Substitutions in a nanobody designed against UPF0235 protein DWC01_06630

Target, the archaeal UPF0235 protein DWC01_06630: MDLGRCLTSTLDGAVVLDVEVQPGSTRQGVTGYNKWRSRLCVAVRVEAKQGQANQALVHVLAAQFGIKVAQIEVSTGHRSKQKSLRITASTHTELLERMRVLVEAVQ

Starting nanobody, numbered sequentially: QLQLVESGGGLVQAGGSLRLSCTASGSPDIMGWFRQGPGKEREFVAVISKSGRAIYYVDSVKGRFTISRDNAKNTLYLQMNSLKSEDTAVYYCAAMNMFAIDSIWYWGKGTRVTVSS

Predicted complex (target, then binder):
Amino acid sequence: MDLGRCLTSTLDGAVVLDVEVQPGSTRQGVTGYNKWRSRLCVAVRVEAKQGQANQALVHVLAAQFGIKVAQIEVSTGHRSKQKSLRITASTHTELLERMRVLVEAVQ
Amino acid sequence: QLQLVESGGGLVQAGGSLRLSCTASGSPDIMGWFRQGPGKEREFVAVISKSGRAIYYVDSVKGRFTISRDNAKNTLYLQMNSLKSEDTAVYYCAAMNMFAIDSIWYWGKGTRVTVSS
């Protein structure tokens, strides 16, 4: 499983994380990895309404990765289940290693 | 409620070793150690998955600290070798259940480690 395909380093030192979001779930947090789309799978309990899913996504990923909410924001796909998040103040290697722990735990 | 009880903190001289333990009241999916030094924000030290196959260490402790867990005893360990004064901190046991309603970190009360020169 090549989890690195969902992480892209930017020239200005940020990392972009590609996700696939399931709103209206009984779970909240990382649920797996979609190797076909190269996207981290994340569930949130709130419905896909008025940016609530985006806020819940940012908060749960910040908590699970152990970073501040200010370090993570939705950069593309605000109205789509397929979203990208811009993460600052963390390296590609750090995020990849933390993501491996999360994905392994849900398998 | 997942409960976490740390032990093993204390005063140790630089270059010495110390082993921290943490007993969990259940069998969490992910466990780890955070620390908060004087005047610093809390940081991850090491994280380990239930299987033990996925492990993360902060760069400052790589090669000196070893995280492990004994799932039969629901116990997490941190072996700290070659201790330095900058390792002085309150060390917190942390755990996460990935299938719970709230998949967030639960924290212990912490155990103080002081490294003297």

All structures and changes in binding described here are predicted, not measured.

Trial 1. D29A+M98F replaces an aspartate grazing target A105 and a methionine lying against target L102 and V106. The variant is predicted to bind about as well as the running best, the starting design, which stays. The alanine meets A105 and the phenylalanine meets target R27 and V106, but binder F44 leaves target F65 and G66. Gains and losses may cancel.

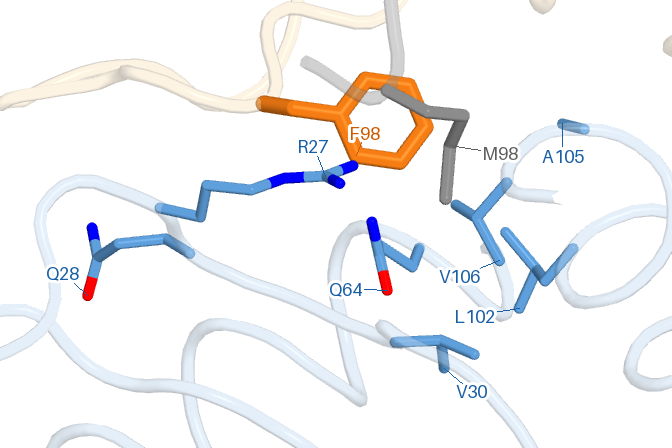
M98F near target R27, L102 and V106, with the old side chain gray, the new one orange and target residues blue. Dashes in these pictures mark polar contacts in a single prediction; some don't hold up in repeat predictions, and the text doesn't count them.

Trial 2. V47L+Y56R changes a valine brushing target V101 and a tyrosine that lies on target E97 and hydrogen-bonds to target R98. The modelled binder underperforms the running best. The arginine pairs with E97 but approaches target R100, the pose shifts, and binder E41 loses its salt bridge to target K68. Charge repulsion may contribute.

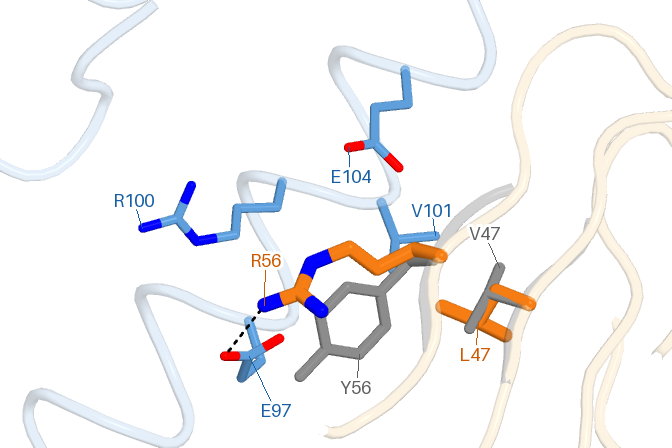
V47L+Y56R near target E97, R100 and V101, with the old binder overlaid on the new pose.

Trial 3. S103A+W105Y replaces side chains hydrogen-bonded to the target backbone at Q28 and A63, respectively. The computed complex appears less stable than the running best. Both bonds vanish, and the tyrosine's packing against target Q64 and G66 apparently fails to compensate.

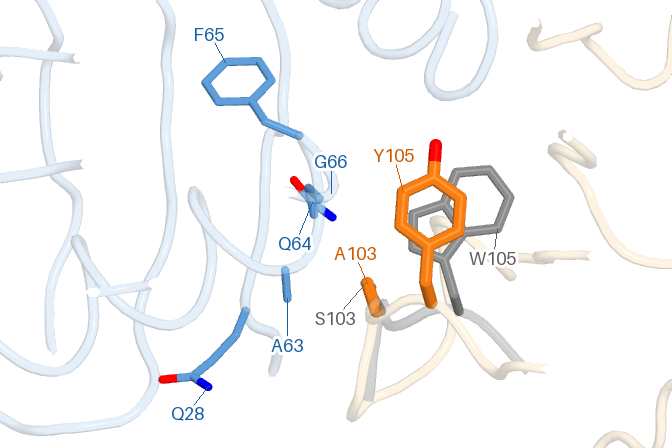
S103A+W105Y near target Q28, A63 and Q64.

Trial 4. Y56E+F99H replaces the tyrosine on target E97 and R98 and a phenylalanine on target R27 and V106. The prediction flags an affinity gain, and the variant becomes the running best. The glutamate forms a salt bridge with R98, despite the nearby acidic E97, and the histidine hydrogen-bonds to the V106 backbone. Either could explain the gain.

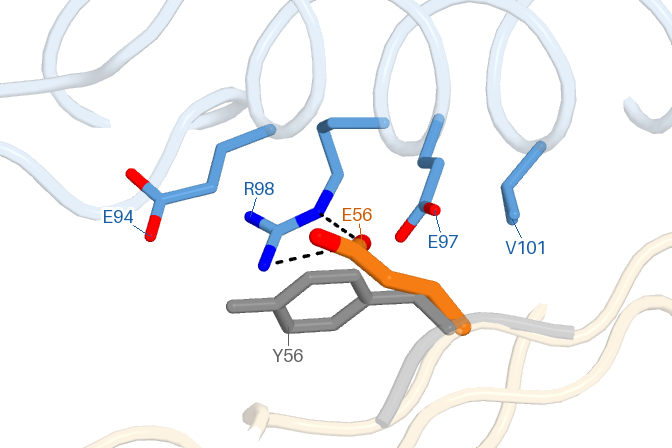
Y56E near target E97 and R98.

Trial 5. H99Y+S103A alters side chains bonded to the target backbone at V106 and Q28. Should both substitutions be made, recognition of the target is expected to deteriorate. The tyrosine keeps the V106 bond and reaches target R27, so the cost may lie with alanine, which has no hydroxyl for Q28.

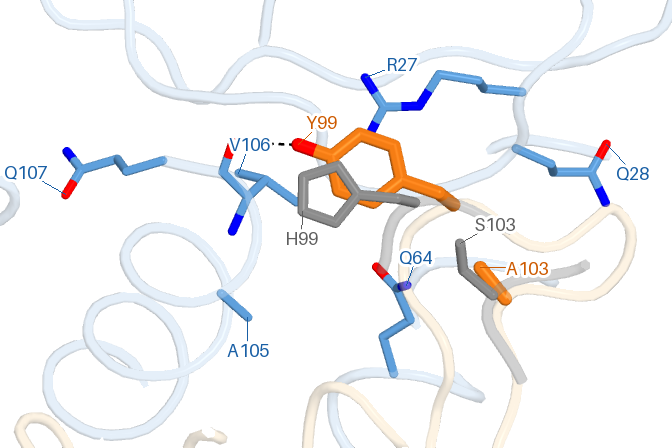
H99Y+S103A near target R27, Q28 and V106.

Trial 6. S51D+H99D+S103K+W105L replaces the hydrogen-bond partners of target E104, V106, Q28 and A63. The variant is predicted to be a far worse binder than the running best. It cannot be placed reliably, although lost bonds and an aspartate facing acidic E104 are plausible causes.

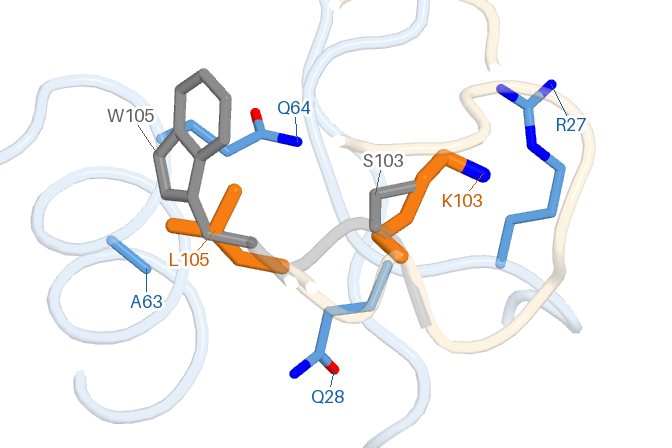
S103K+W105L overlaid on the earlier pose, near target Q28, A63 and Q64.

Trial 7. D29N+S49T+E56Y+H99F changes the light contact with target A105 and the polar partners of target E104, R98 and V106. In the model, this binder roughly matches the running best, which is retained. The threonine adds packing on target V101, E104 and A105, and the asparagine bonds to the A105 backbone. Losing the R98 salt bridge and V106 hydrogen bond may offset these additions.

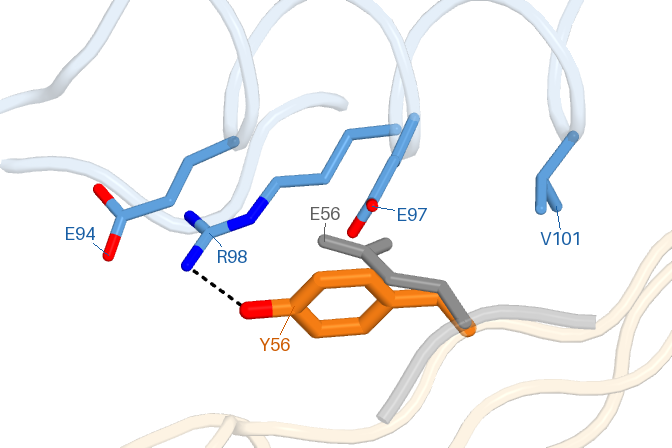
E56Y near target E97 and R98.

Trial 8. H99D+I101L replaces the histidine bonded to target V106 and an isoleucine resting on target R45. The modelled complex appears less stable than the running best. The leucine backbone bonds to R45, but the aspartate only skims target R27. Unlike histidine, a carboxylate cannot donate a hydrogen bond to a backbone carbonyl, and its withdrawal from V106 may be the cost.

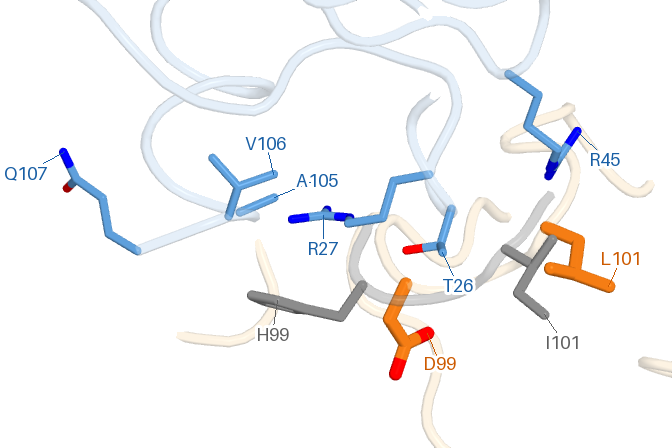
H99D+I101L near target R27, R45 and V106.

Trial 9. I30K+M96N+M98W+H99Y alters residues that together cover target Q64 and the hydrophobic target residues V30, V101, L102, A105 and V106. The calculation flags a large affinity loss. No dependable pose emerges; a charged lysine or bulky tryptophan may suit this nonpolar surface poorly.

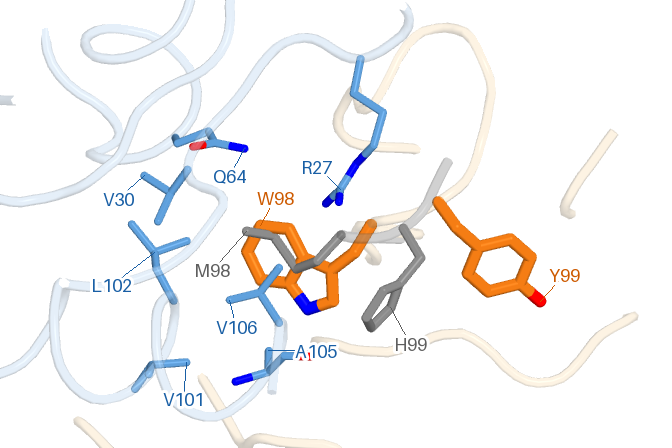
M98W+H99Y overlaid on the earlier pose, near target R27, L102 and V106.

Trial 10. S49Y+M96F replaces the serine bonded to target E104 and the methionine against target Q64. With these substitutions, recognition is predicted to deteriorate sharply. The complex is too uncertain to assign contacts, but the rings may not fit where slimmer side chains sit.

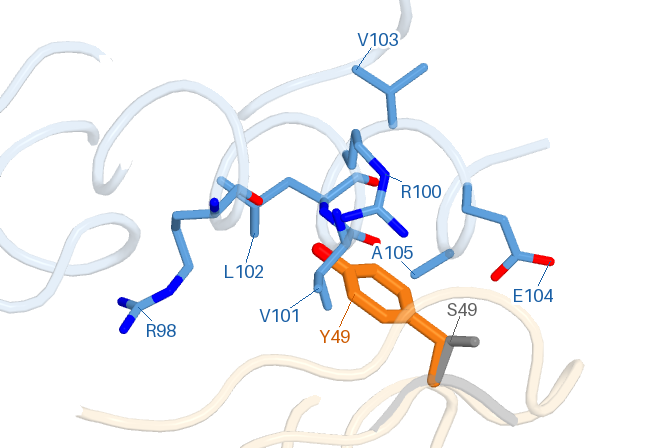
S49Y overlaid on the earlier pose, near target V101, E104 and A105.

Trial 11. D29T+S49T changes the aspartate grazing target A105 and the serine bonded to target E104. The variant is predicted to be a better binder and becomes the running best. Binder T29 remains marginal, while T49 keeps the bond and nestles against target V101, E104 and A105. Its extra methyl group is the likelier contributor, and the gain comes although binder H99 loses its hydrogen bond.

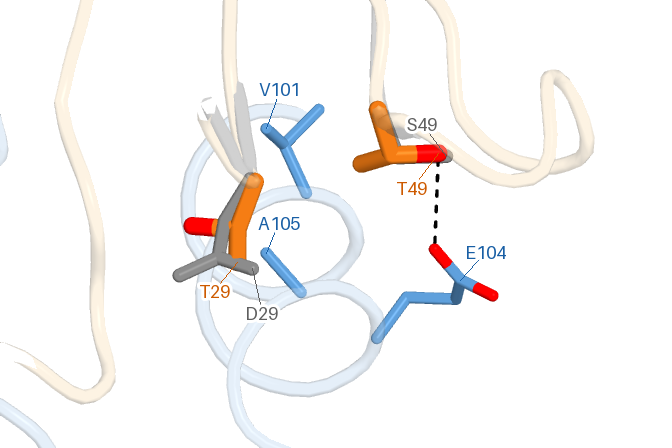
D29T+S49T near target V101, E104 and A105.

Trial 12. T29D+T49R+A54Q+I101W replaces small residues along the target helix at V101, E104 and A105, plus the isoleucine on target R45. The binder is computed to fall far short of the running best. No trustworthy placement is found, perhaps because the larger side chains crowd the interface.

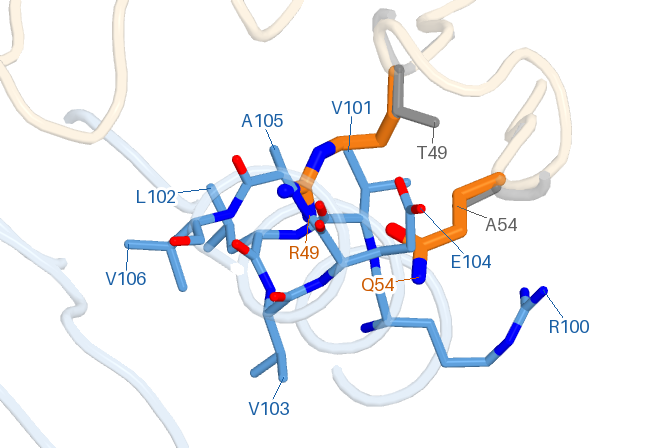
T49R+A54Q overlaid on the earlier pose, near target V101, E104 and A105.

Trial 13. E56Y+M98L exchanges the glutamate paired with target R98 and the methionine touching target V30, Q64, L102, A105 and V106. The predicted complex appears much less stable than the running best. A hydrogen bond replaces the salt bridge, and the shorter, branched leucine misses V30 and Q64. Both changes may matter.

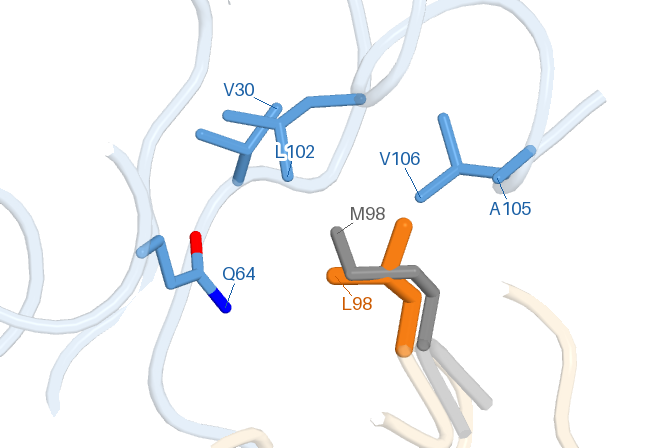
M98L near target V30, Q64 and L102.

Trial 14. T49S+E56Y reverts the threonine on target V101, E104 and A105 and the glutamate paired with target R98. A large loss of predicted affinity is flagged. Serine and tyrosine still hydrogen-bond to E104 and R98, which suggests that the threonine's packing and the salt bridge jointly offer more than those bonds alone.

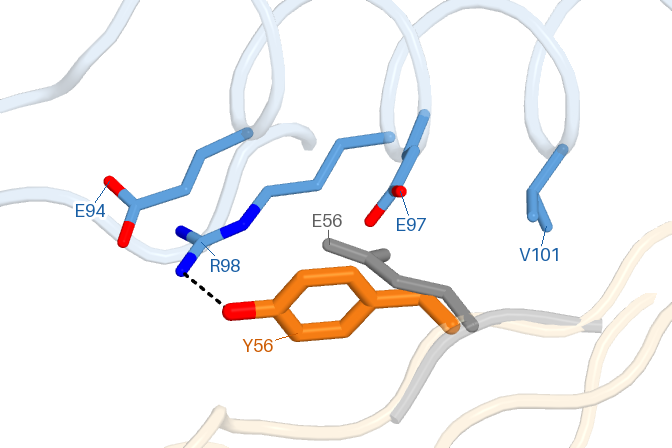
E56Y near target E94, E97 and R98.

Trial 15. S51V+I55Q replaces another serine bonded to target E104 and an isoleucine with no lasting target contact. Should these be made, modelled recognition will deteriorate. The valine rests on E104 and the glutamine only brushes target V101, so the missing hydroxyl is a likely cause.

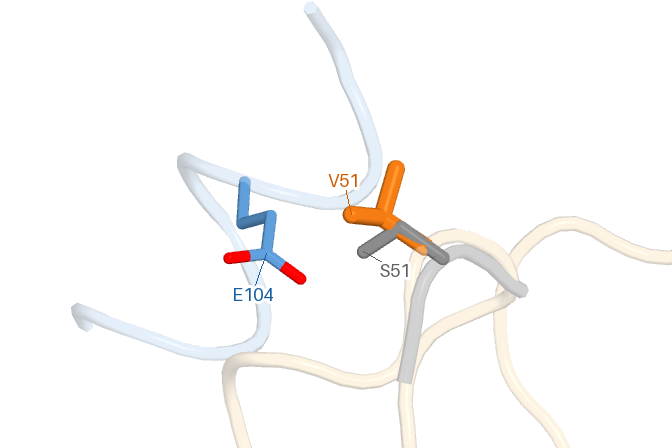
S51V beside target E104.

Trial 16. R53K+H99Y+I101V+S103A changes an arginine salt-bridged to target E104 and residues contacting target V106, R45 and Q64. The variant is predicted to bind better and becomes the running best. The lysine loses the salt bridge, but the tyrosine bonds to the V106 backbone and the valine's backbone to that of target Q28. H99Y+S103A, unfavorable in trial 5, may fare differently because the serine's Q28 bond is already absent; no substitution can be credited alone.

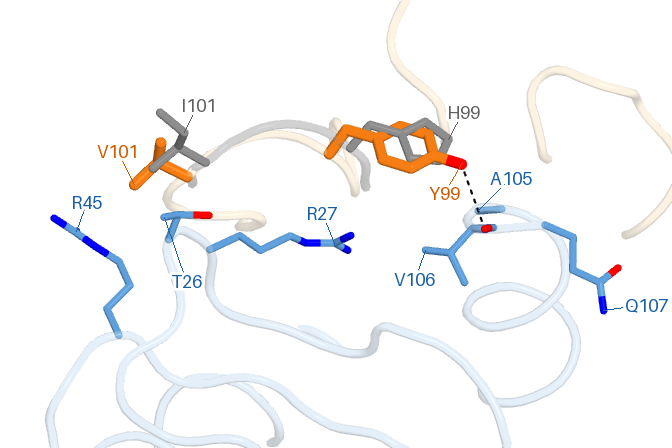
H99Y+I101V near target R27, R45 and V106.

Trial 17. Y99M+V101Y replaces the tyrosine on target V106 and the valine contacting target Q28 and R45. The binder is expected to roughly match the running best, which stays. The methionine lies against target R27 and V106, and the new tyrosine touches R45 and bonds to it through its backbone. These contacts may balance the lost V106 and Q28 bonds.

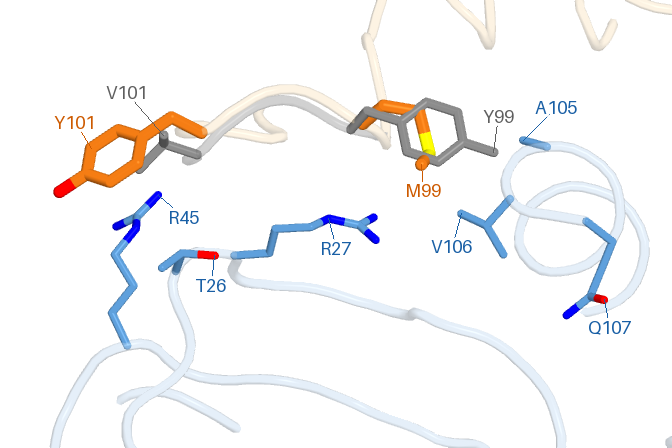
Y99M+V101Y near target R27, R45 and V106.

Trial 18. T29V+T49A+V101I+D102E alters the threonines beside target A105, the valine bonded to target Q28 and an aspartate salt-bridged to target R45. The computed complex appears far less stable than the running best. The alanine scarcely reaches the helix and cannot bond to target E104, the Q28 bond disappears, and the glutamate finds no steady partner. Charge alone seems insufficient to hold R45, though any of these losses could contribute.

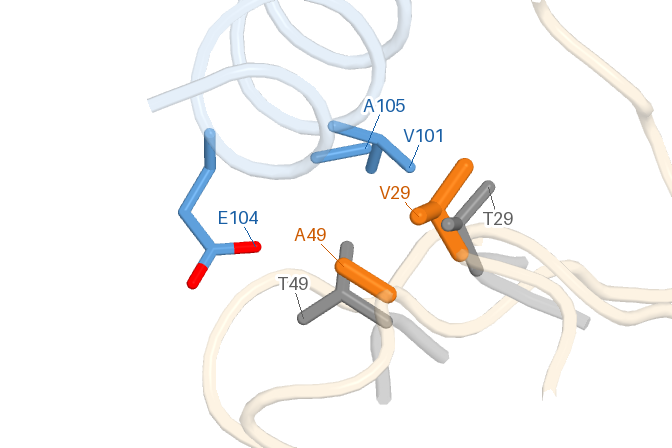
T29V+T49A near target V101, E104 and A105.

Trial 19. I30L+A54Q+M98T+Y99L replaces residues covering the target helix from V101 to V106, including the methionine that extends to target V30 and Q64. The prediction flags an affinity loss. The threonine bonds to the backbone of target A105 but gives up the methionine's packing, and binder L99 cannot hydrogen-bond to V106. Reduced hydrophobic coverage probably contributes.

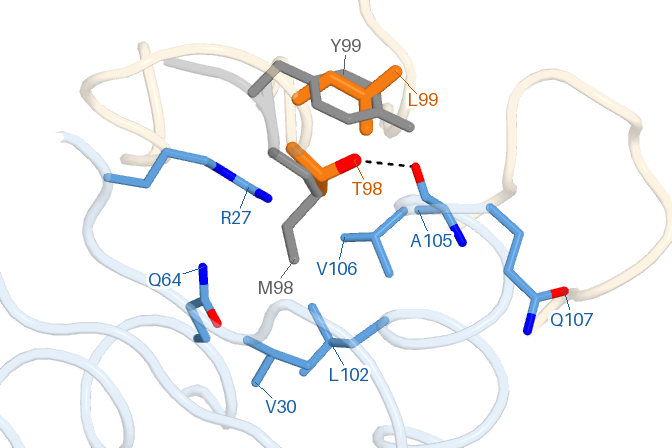
M98T+Y99L near target V30, A105 and V106.

The overall best is the trial 16 design, D29T+S49T+R53K+Y56E+F99Y+I101V+S103A relative to the start, and it is predicted to bind far better than the starting nanobody.

Final sequence: QLQLVESGGGLVQAGGSLRLSCTASGSPTIMGWFRQGPGKEREFVAVITKSGKAIEYVDSVKGRFTISRDNAKNTLYLQMNSLKSEDTAVYYCAAMNMYAVDAIWYWGKGTRVTVSS

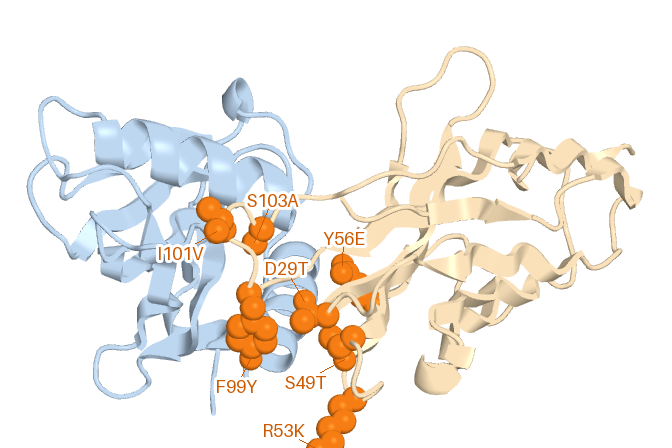
The final complex, with the target pale blue, the binder pale orange and side chains that differ from the start as orange spheres.

Against the target helix bearing R98, V101, E104 and A105, the predictions favor a binder with glutamate at 56 for R98, threonine at 49 and serine at 51 for E104, and nonpolar I30 and A54 alongside. They also favor a long, flexible hydrophobic residue at binder 98, where methionine spans target V30, Q64, L102 and V106. Binder D102 and E41 supply salt bridges to target R45 and K68, while binder M96 and W105 engage target Q64 and A63. Binder positions 29, 99 and 101 appear more tolerant.

The predictions disfavor variants with bulky residues or alanine at binder 49, aspartate at 99, leucine or threonine at 98, arginine at 56, or lost hydrogen-bond donors at 51 and 105. Because every trial combines substitutions, these preferences for individual positions remain inferences.